An aspartate in a short, polar surface loop marks this site on the protein component of ribonuclease P from Alphaproteobacteria. The binder is an antibody Fv, and numbering runs sequentially along each chain rather than following an antibody scheme. All structures and changes in binding described here come from computation, and none has been checked by experiment.

Target sequence: MTHLERLRIRPDFLAAAKGEKKPMPGLVLQARVNSDHNHIRYGLTTSKKVGNAVARNRVRRRLRVAAEQILPHSGRRGFDYVLIGRQATLARTFRDLLKDLESAIKRIHVTPQGTQNAPQGNVSSNSDLNKRS

Starting binder: VH: DVQLQESGPSLVKPSQTLSLTCSVTGDSITSSSWSWIRKFPGNRLEYMGYVYYSGKLYYNPSLKSRISITRDTSKNQYYLDLNSVTTEDTATYYCANRGLGYWGQGTLVTVSA VL: DIVLTQSPATLSVTPGNSVSLSCRASQSVEQLLHWYQQKSHESPRLLIKAATIRASGIPSRFSGSGSGTDFTLSINSVETEDFGMYFCQQNQGDISTFGGGTKLEIK

Predicted starting complex, target first:
Amino acid sequence: MTHLERLRIRPDFLAAAKGEKKPMPGLVLQARVNSDHNHIRYGLTTSKKVGNAVARNRVRRRLRVAAEQILPHSGRRGFDYVLIGRQATLARTFRDLLKDLESAIKRIHVTPQGTQNAPQGNVSSNSDLNKRS
Amino acid sequence: DVQLQESGPSLVKPSQTLSLTCSVTGDSITSSSWSWIRKFPGNRLEYMGYVYYSGKLYYNPSLKSRISITRDTSKNQYYLDLNSVTTEDTATYYCANRGLGYWGQGTLVTVSA
Amino acid sequence: DIVLTQSPATLSVTPGNSVSLSCRASQSVEQLLHWYQQKSHESPRLLIKAATIRASGIPSRFSGSGSGTDFTLSINSVETEDFGMYFCQQNQGDISTFGGGTKLEIK
Repeated sequence: MTHLERLRIRPDFLAAAKGEKKPMPGLVLQARVNSDHNHIRYGLTTSKKVGNAVARNRVRRRLRVAAEQILPHSGRRGFDYVLIGRQATLARTFRDLLKDLESAIKRIHVTPQGTQNAPQGNVSSNSDLNKRS
Repeated sequence: DVQLQESGPSLVKPSQTLSLTCSVTGDSITSSSWSWIRKFPGNRLEYMGYVYYSGKLYYNPSLKSRISITRDTSKNQYYLDLNSVTTEDTATYYCANRGLGYWGQGTLVTVSA
Repeated sequence: DIVLTQSPATLSVTPGNSVSLSCRASQSVEQLLHWYQQKSHESPRLLIKAATIRASGIPSRFSGSGSGTDFTLSINSVETEDFGMYFCQQNQGDISTFGGGTKLEIK
């Protein structure tokens, strides 16, 4: 079984923030390779504009459930992901949130054609990205 | 900036325990996972084991009965003990983070009578 | 155990030429394959992580490709400072294994 682990220390969140980033309607995904592990790890944050503590906790719960459904199959081992909740996360249907996350993961690992020095993962199929736009 | 430095004896007699220390600066030992690797004569590298940041231990099965890795968080050090050494344990020993992006300088340990 | 087979064992090259080094895994390691350089009397240096991602500070003449079982390290326009040993390493399991290495030497 693929092990999911939560990020627990601030330096790992900061490192992910300097990595690749894919904004989607219901969330923002950050990703970076972390050779210190061979699992899939994820962290959850919320933007300041989400609202009060109740709203932020609801956003984190929705993102946690989405991550635990999608990442074991769609995430790459050896990567840290950070899911950033936004105000729109509250209004997004859960089905669309799952689609957003899956699309973000596929897009964040694509190497654009013609780009030199693209250190992120292997090239993904462009047809999957076009279906989502 | 993370730096690692091995220390310990350069000569160990057969059947004794090889004991090495890795001193870590620039990072807390509990914030990362830390490993021991050795390089035999002839350029063969062997991953010996690591301690996960939680404290959980992972050992190479070929060494399981002989290896021990421990930490001292107050000194920011971690340790290798390899029991019952033979001449086949002669190697350069390295400490490194688990991701192997930061390495110590290496220390040659010779096992001979 | 996952065996990594590197080829060739030795590669002689004139500076300025380009080379490719091979690493083959006995079973899929996905993208969990990393490349290291070790020069004489130095510690190993991480070059490529996750098969294709250059480590910080690594010159762009180094690149990696592959996934699953077949991996390649490419060095475009070899420089004199590039001679030494090159190792691949997998961390698919809890304990890593290394390939036997390729020695890159001046022709």

In the starting model, target Asp36 forms hydrogen bonds with heavy Asn97, Arg98 and Gly99 of CDR-H3. Nearby, the light chain's CDR-L3 backbone bonds to target Asn38. The heavy chain also reaches target Glu5, while the light chain meets target Arg77 and Val33. Each candidate is made from the best design so far and compared with it.

## Candidate 1: CDR-H2 and CDR-L1

The variant combining heavy Tyr52 to Leu, light Glu30 to Gln and light Leu32 to Ile shows a large loss in predicted affinity. Heavy Tyr52 normally hydrogen-bonds to target Glu5, light Glu30 forms a salt bridge with target Arg77, and light Leu32 rests against target Asn38 and Arg77. The replacements remove a hydroxyl-bearing ring, neutralize a charge and move a side-chain branch. Any of these could matter, and no reliable complex emerges to show which.

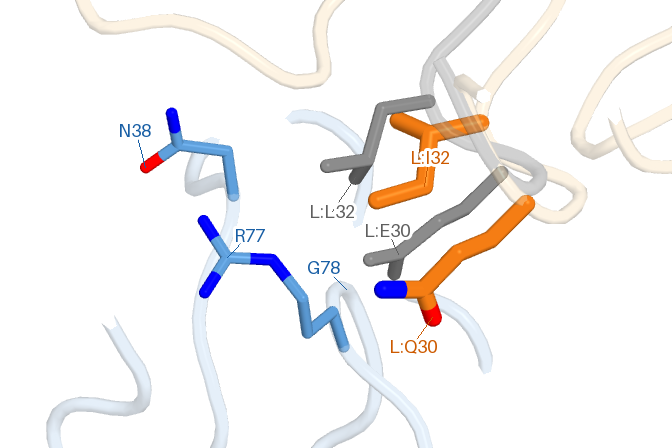
Light Leu32 to Ile and Glu30 to Gln near target Asn38, Arg77 and Gly78, with old side chains gray, new ones orange and target residues blue. Dashes in these pictures mark polar contacts in a single prediction; the text goes by what most predictions agree on, which may be fewer bonds.

## Candidate 2: Heavy position 33

If heavy Ser33 is changed to Gly, binding is likely to be comparable. Both residues only graze target Asp36, so the serine apparently contributes little in this pose. The binder shifts, bringing light Ile53 against target Phe79 but breaking the hydrogen bond from the light Gln92 backbone to target Arg77. These effects may cancel, and the starting design is kept.

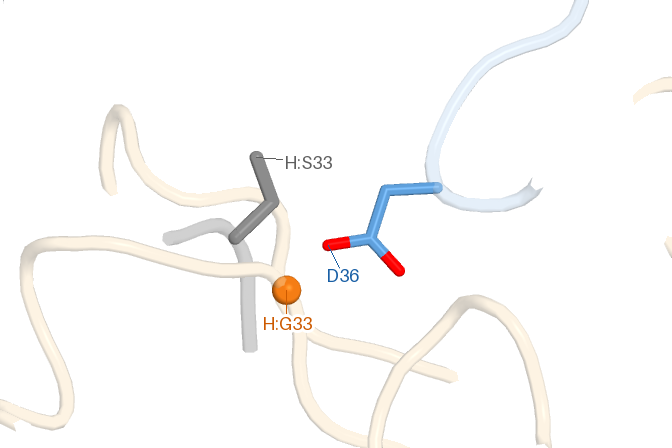
Heavy Ser33 to Gly beside target Asp36.

## Candidate 3: CDR-L2 and CDR-L3

The computed verdict on light Ile53 to Arg, Arg54 to Asn and Asn91 to Ser is greatly reduced binding. Light Ile53 lies against target Val33 and Gln120, light Arg54 only brushes target Pro119, and light Asn91 bonds to target Asn38 through its backbone. A charged arginine plausibly makes a poor neighbor for valine, but the variant's placement is uncertain and the replacements cannot be judged separately.

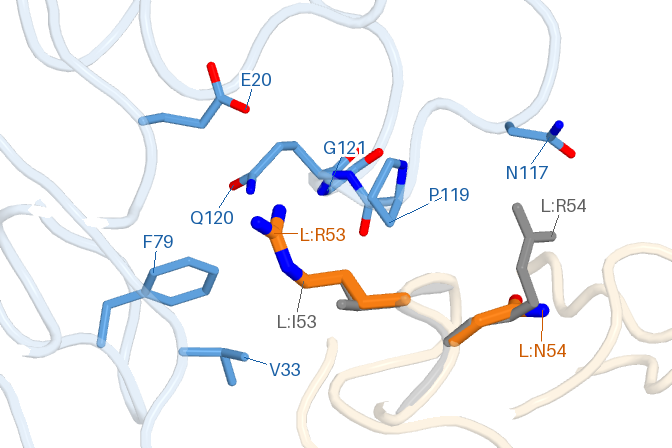
Light Ile53 to Arg and Arg54 to Asn, overlaid on the earlier pose near target Val33, Phe79, Pro119 and Gln120.

## Candidate 4: Heavy position 100

Heavy Leu100 to Gln is expected to lower affinity for the target. The leucine has no persistent contact with the target, and the variant yields no dependable pose, so contacts do not explain the loss. One possibility is that a polar amide here unsettles CDR-H3, whose preceding residues hold target Asp36.

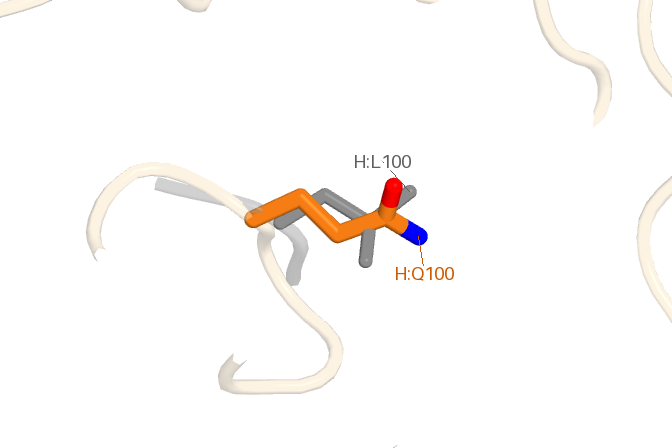
Heavy Leu100 to Gln, overlaid on the earlier pose, with no target residue near enough to show.

## Candidate 5: The CDR-H2 tyrosines and light position 30

Heavy Tyr52 to Leu, heavy Tyr53 to Gly and light Glu30 to Leu together give a steep fall in predicted affinity. Both heavy tyrosines hydrogen-bond to target Glu5, and heavy Tyr53 also presses against target Glu5 and Arg8. Neither new side chain can supply such a bond, and leucine cannot replace the salt bridge from light Glu30 to target Arg77. Stripping polar contacts from both chains probably explains why no convincing complex is found.

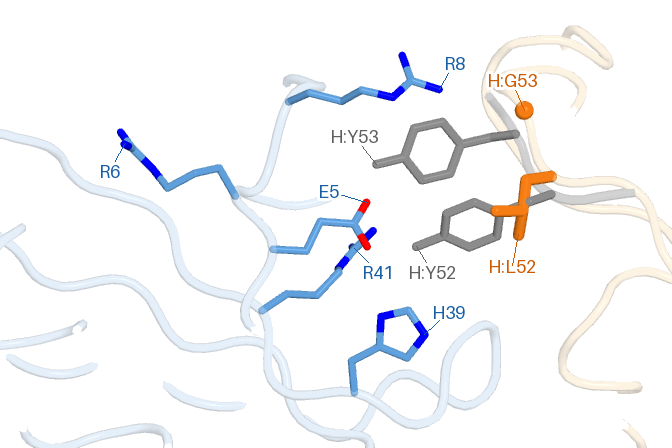
Heavy Tyr52 to Leu and Tyr53 to Gly, overlaid on the earlier pose near target Glu5, Arg8, His39 and Arg41.

## Candidate 6: Heavy positions 53 and 99

If heavy Tyr53 becomes Arg and heavy Gly99 becomes Trp, binding is likely to be much poorer. Arginine might pair with target Glu5, as the tyrosine does by hydrogen bonding, but it also brings positive charge toward target Arg8. Tryptophan adds great bulk where the glycine backbone bonds to target Asp36. Without a trustworthy pose, either could be responsible.

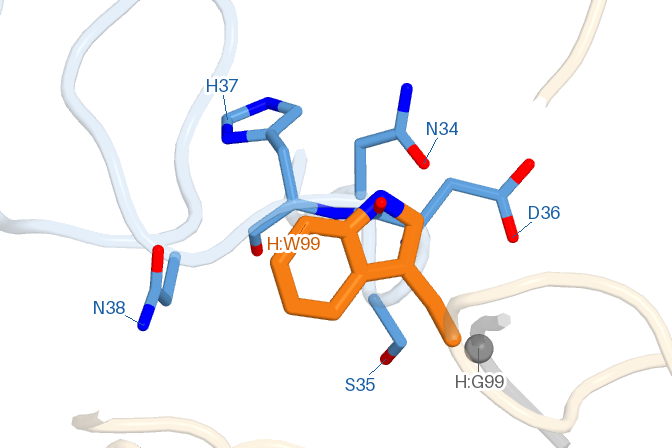
Heavy Gly99 to Trp, overlaid on the earlier pose beside the target loop from Asn34 to Asn38.

## Candidate 7: Heavy position 99

For heavy Gly99 to Trp alone, the predicted verdict is sharply reduced binding. The variant again cannot be placed reliably, and this replacement is enough to account for the previous outcome, leaving the effect of the arginine unknown. Glycine lets a backbone approach closely and adopt unusual angles. An indole ring probably crowds the target loop around Asp36 or distorts CDR-H3.

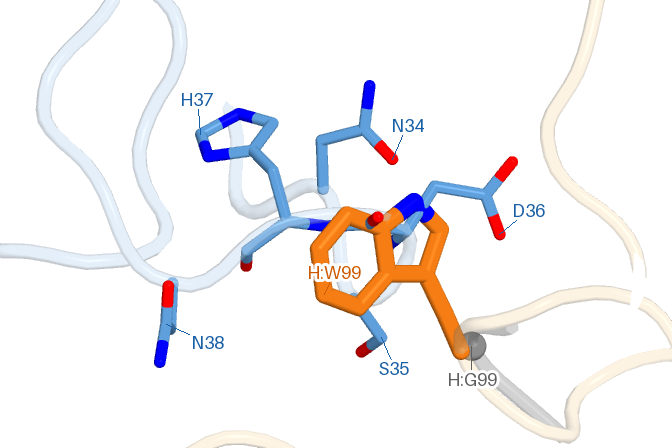
Heavy Gly99 to Trp as a single replacement, overlaid on the earlier pose near target Ser35, Asp36 and His37.

## Candidate 8: Heavy position 100 and light position 31

Heavy Leu100 to Ala with light Gln31 to Tyr is expected to raise affinity for the target. The alanine, like the leucine, makes no lasting target contact. At light position 31, the glutamine only skims target Arg76, whereas the tyrosine packs against it as the pose adjusts. Aromatic rings suit arginine's flat, charged end, so this is a plausible source of the gain, although the alanine may help indirectly. Both replacements are carried forward in the new best design so far.

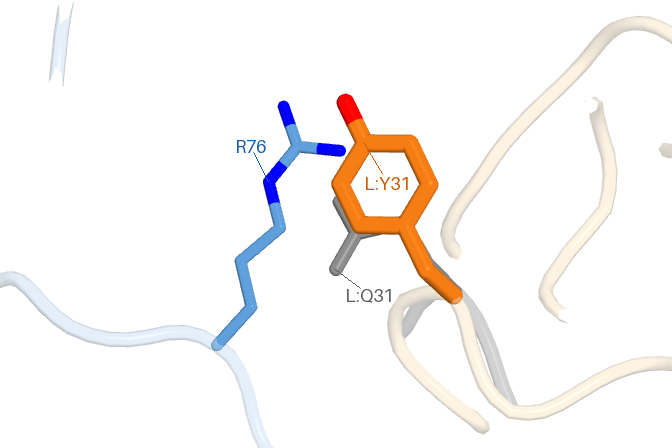
Light Gln31 to Tyr beside target Arg76, with the previous binder overlaid on the new pose.

## Candidate 9: Heavy position 98 and light position 32

The variant with heavy Arg98 to His and light Leu32 to Gln suffers a large loss in predicted affinity. Heavy Arg98 lies along target Asp36 and His37, and light Leu32 against target Asn38 and Arg77. Histidine is shorter than arginine and mostly uncharged, while glutamine makes a nonpolar contact surface polar. Either could loosen the fit, but the modelled complex is too uncertain to tell.

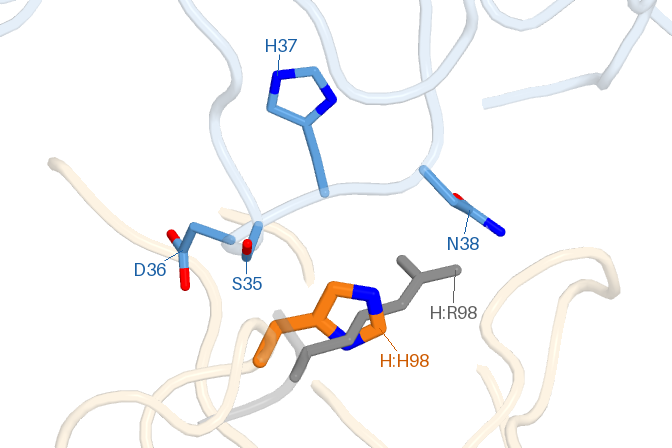
Heavy Arg98 to His near target Asp36, His37 and Asn38.

## Candidate 10: Across the heavy loops

With heavy Ser31 to Met, Tyr52 to Thr and Gly99 to Arg, binding is likely to be far poorer. Heavy Ser31 has only a glancing contact with target Ile9, while heavy Tyr52 and Gly99 bond to target Glu5 and Asp36, respectively. No clear pose results. Threonine lacks the tyrosine's ring and reach, and arginine, though opposite in charge to the aspartate, may pose the same problem of bulk as tryptophan.

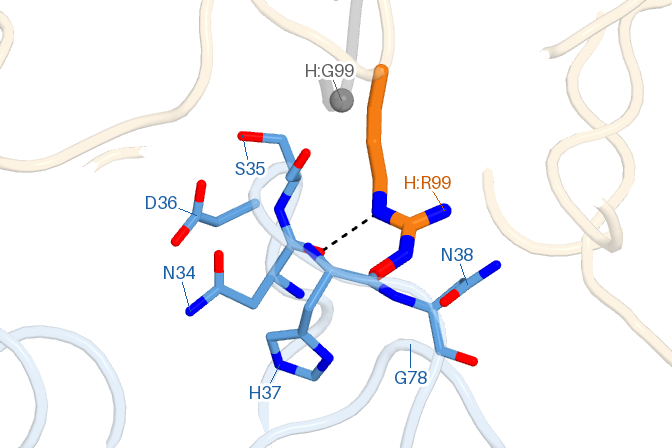
Heavy Gly99 to Arg near target Asn34 to Asn38 and Gly78.

## Candidate 11: Heavy positions 33, 52 and 98

The computed verdict on heavy Ser33 to Asp, Tyr52 to Trp and Arg98 to Gly is much weaker binding. The first replacement puts a negative charge near target Asp36, and the last removes the positive side chain covering target Asp36 and His37. The second exchanges the tyrosine that bonds to target Glu5 for a larger ring system. Charge repulsion is a reasonable suspect, though there is no credible pose to support it.

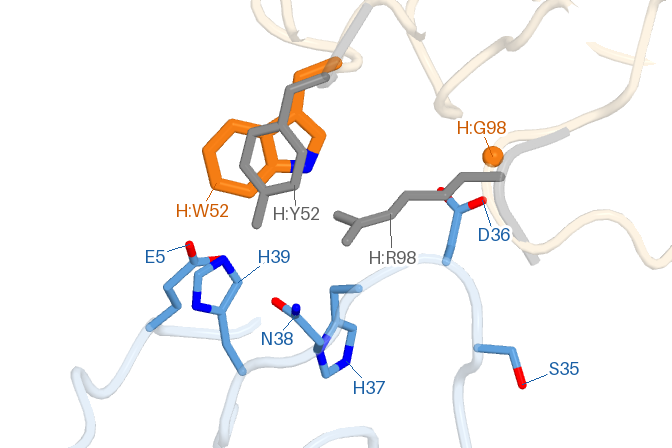
Heavy Tyr52 to Trp and Arg98 to Gly, overlaid on the earlier pose near target Glu5, Asp36, His37 and His39.

## Candidate 12: Heavy positions 33 and 98

Heavy Ser33 to Thr with heavy Arg98 to His is expected to lower affinity greatly. Threonine adds only a methyl group to a residue at the fringe of target Asp36, whereas histidine shortens the side chain lying against target Asp36 and His37. The binding geometry is again unresolved. Every candidate lacking heavy Arg98 has fared badly, which suggests that it matters, although it is never replaced alone.

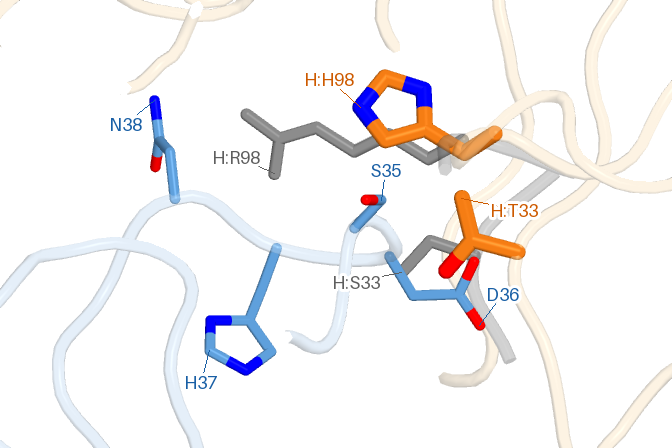
Heavy Arg98 to His and Ser33 to Thr near target Ser35 to Asn38.

## Candidate 13: Light position 93

The variant light Gly93 to Tyr shows a loss in predicted affinity. In the best design so far, the glycine makes only marginal contact with target Asn38, and the tyrosine does no more. The binder moves, and target Arg77 loses both its salt bridge with light Glu30 and its hydrogen bond with light Gln92. The added ring thus seems to cost established contacts while gaining none.

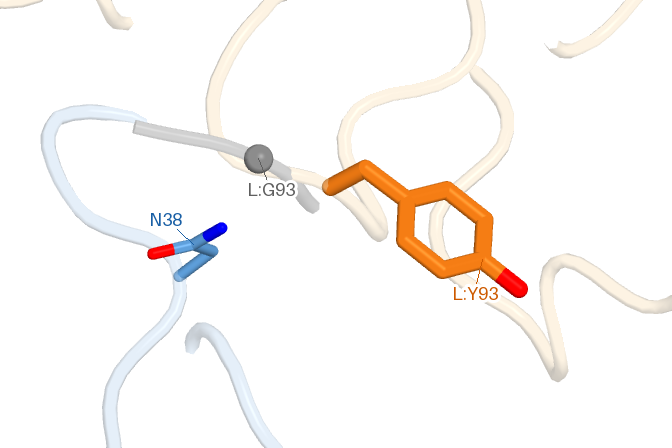
Light Gly93 to Tyr beside target Asn38.

## Candidate 14: Light position 53

If light Ile53 is replaced by Tyr, binding is likely to be better. The isoleucine by now rests on target Val33 and Phe79, and the tyrosine keeps both partners in a shifted pose. Since the partners are unchanged, the explanation may lie in the quality of the fit: a broad ring can cover more of this hydrophobic strand surface. This candidate becomes the best design so far.

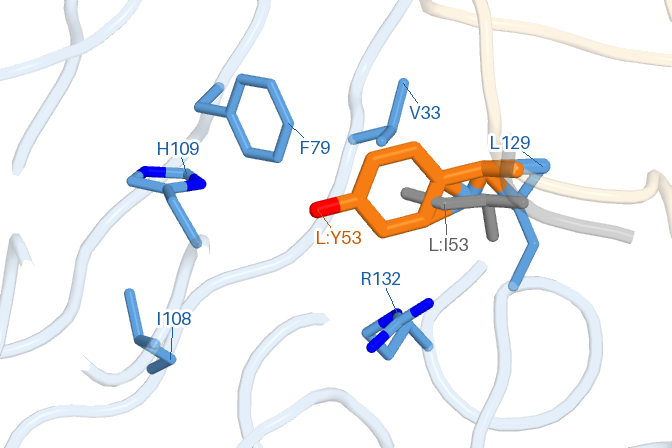
Light Ile53 to Tyr near target Val33, Phe79, Ile108 and His109.

## Candidate 15: Heavy position 33 and CDR-L2

The predicted verdict on heavy Ser33 to Gln, light Arg54 to His and light Ala55 to Ile is greatly reduced binding. In the current pose, heavy Ser33 bonds to target Asp36 through both backbone and side chain. Glutamine bonds instead to that residue's backbone. As the binder shifts, heavy Asn97 gains a hydrogen bond to target Asp36, but heavy Arg98 loses its packing against target His37.

Light positions 54 and 55 merely brush the target's C-terminal tail, before and after. A disturbed fit around target Asp36 is therefore a plausible cause, though these modest changes do not fully explain so large a loss.

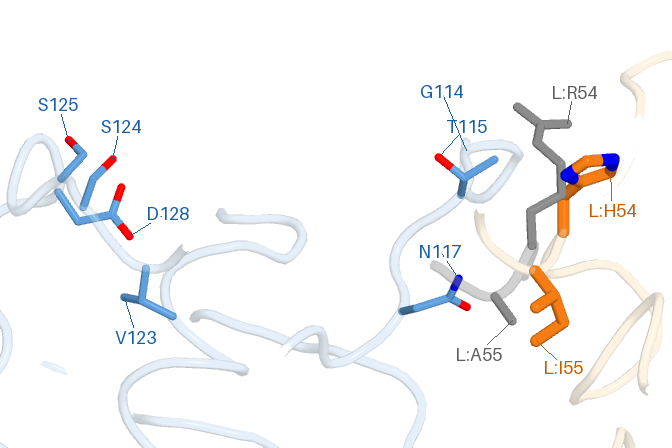
Light Arg54 to His and Ala55 to Ile near target Asn117, Val123 and Ser124.

## Candidate 16: CDR-H1 and heavy position 52

Heavy Ser31 to Gly, Ser32 to Lys and Tyr52 to Phe are together expected to raise affinity for the target. The glycine gives up a faint contact with target Ile9. The lysine packs against target Asp36, which the serine only grazed, and offers a complementary charge. Heavy Tyr52 had been bonding to target Glu5 and His39 while resting on His37; phenylalanine loses those bonds but lies against both histidines.

In the shifted pose, heavy Ser33 packs against target Asp36, heavy Tyr53 packs against target Glu5 and Asp36, and heavy Gly99 loses its backbone bond to target Asp36. Closer packing apparently outweighs the lost bonds, though no single replacement can be credited. All are carried forward.

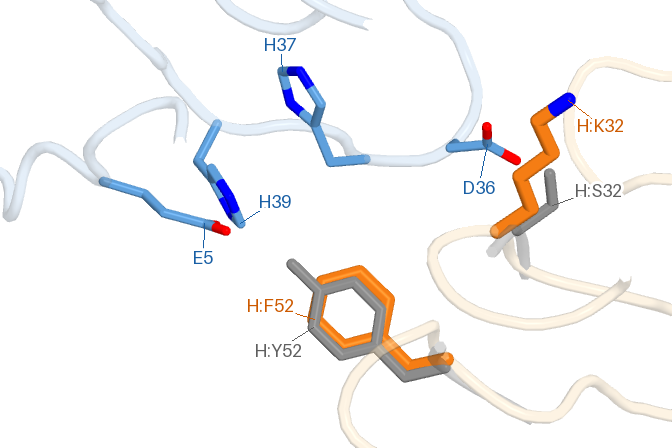
Heavy Tyr52 to Phe and Ser32 to Lys near target Glu5, Asp36, His37 and His39.

## The resulting design

Candidate 16 is the best overall, with a confidently modelled interface and far better predicted binding than the start. It carries heavy Gly31, Lys32, Phe52 and Ala100, together with light Tyr31 and Tyr53.

Final binder: VH: DVQLQESGPSLVKPSQTLSLTCSVTGDSITGKSWSWIRKFPGNRLEYMGYVFYSGKLYYNPSLKSRISITRDTSKNQYYLDLNSVTTEDTATYYCANRGAGYWGQGTLVTVSA VL: DIVLTQSPATLSVTPGNSVSLSCRASQSVEYLLHWYQQKSHESPRLLIKAATYRASGIPSRFSGSGSGTDFTLSINSVETEDFGMYFCQQNQGDISTFGGGTKLEIK

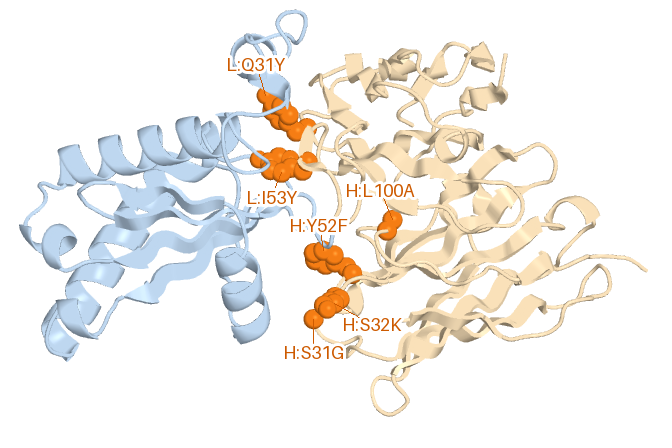
The final complex, with the target pale blue, the binder pale orange and side chains that differ from the start as orange spheres.

## What the target wants from a binder

The predictions favor surrounding target Asp36 with positive and small polar side chains, here heavy Lys32, Arg98 and Ser33. Beside them, aromatic rings suit the site. Heavy Phe52 covers target His37 and His39 without needing a hydroxyl, while heavy Tyr53 packs closely and hydrogen-bonds to target Glu5 and Arg41.

On the light chain, the models favor an acidic residue at position 30 and a hydrogen-bonding one at 92 for target Arg77, with nonpolar Leu32 alongside and the backbone of positions 91 and 92 bonding to target Asn38. Light Tyr31 suits target Arg76. Light Tyr53 covers target Val33 and Phe79, and in the final model also meets target Pro112 and bonds to His109.

The clearest predicted penalties, each seen with a single replacement, come from tryptophan at heavy Gly99, tyrosine at light Gly93 and glutamine at heavy position 100. Keeping both glycines and a nonpolar residue at heavy position 100 is thus favored. Removing heavy Arg98, light Glu30, light Leu32 or the ring at heavy position 52 also looks unfavorable, though that evidence comes only from combined replacements.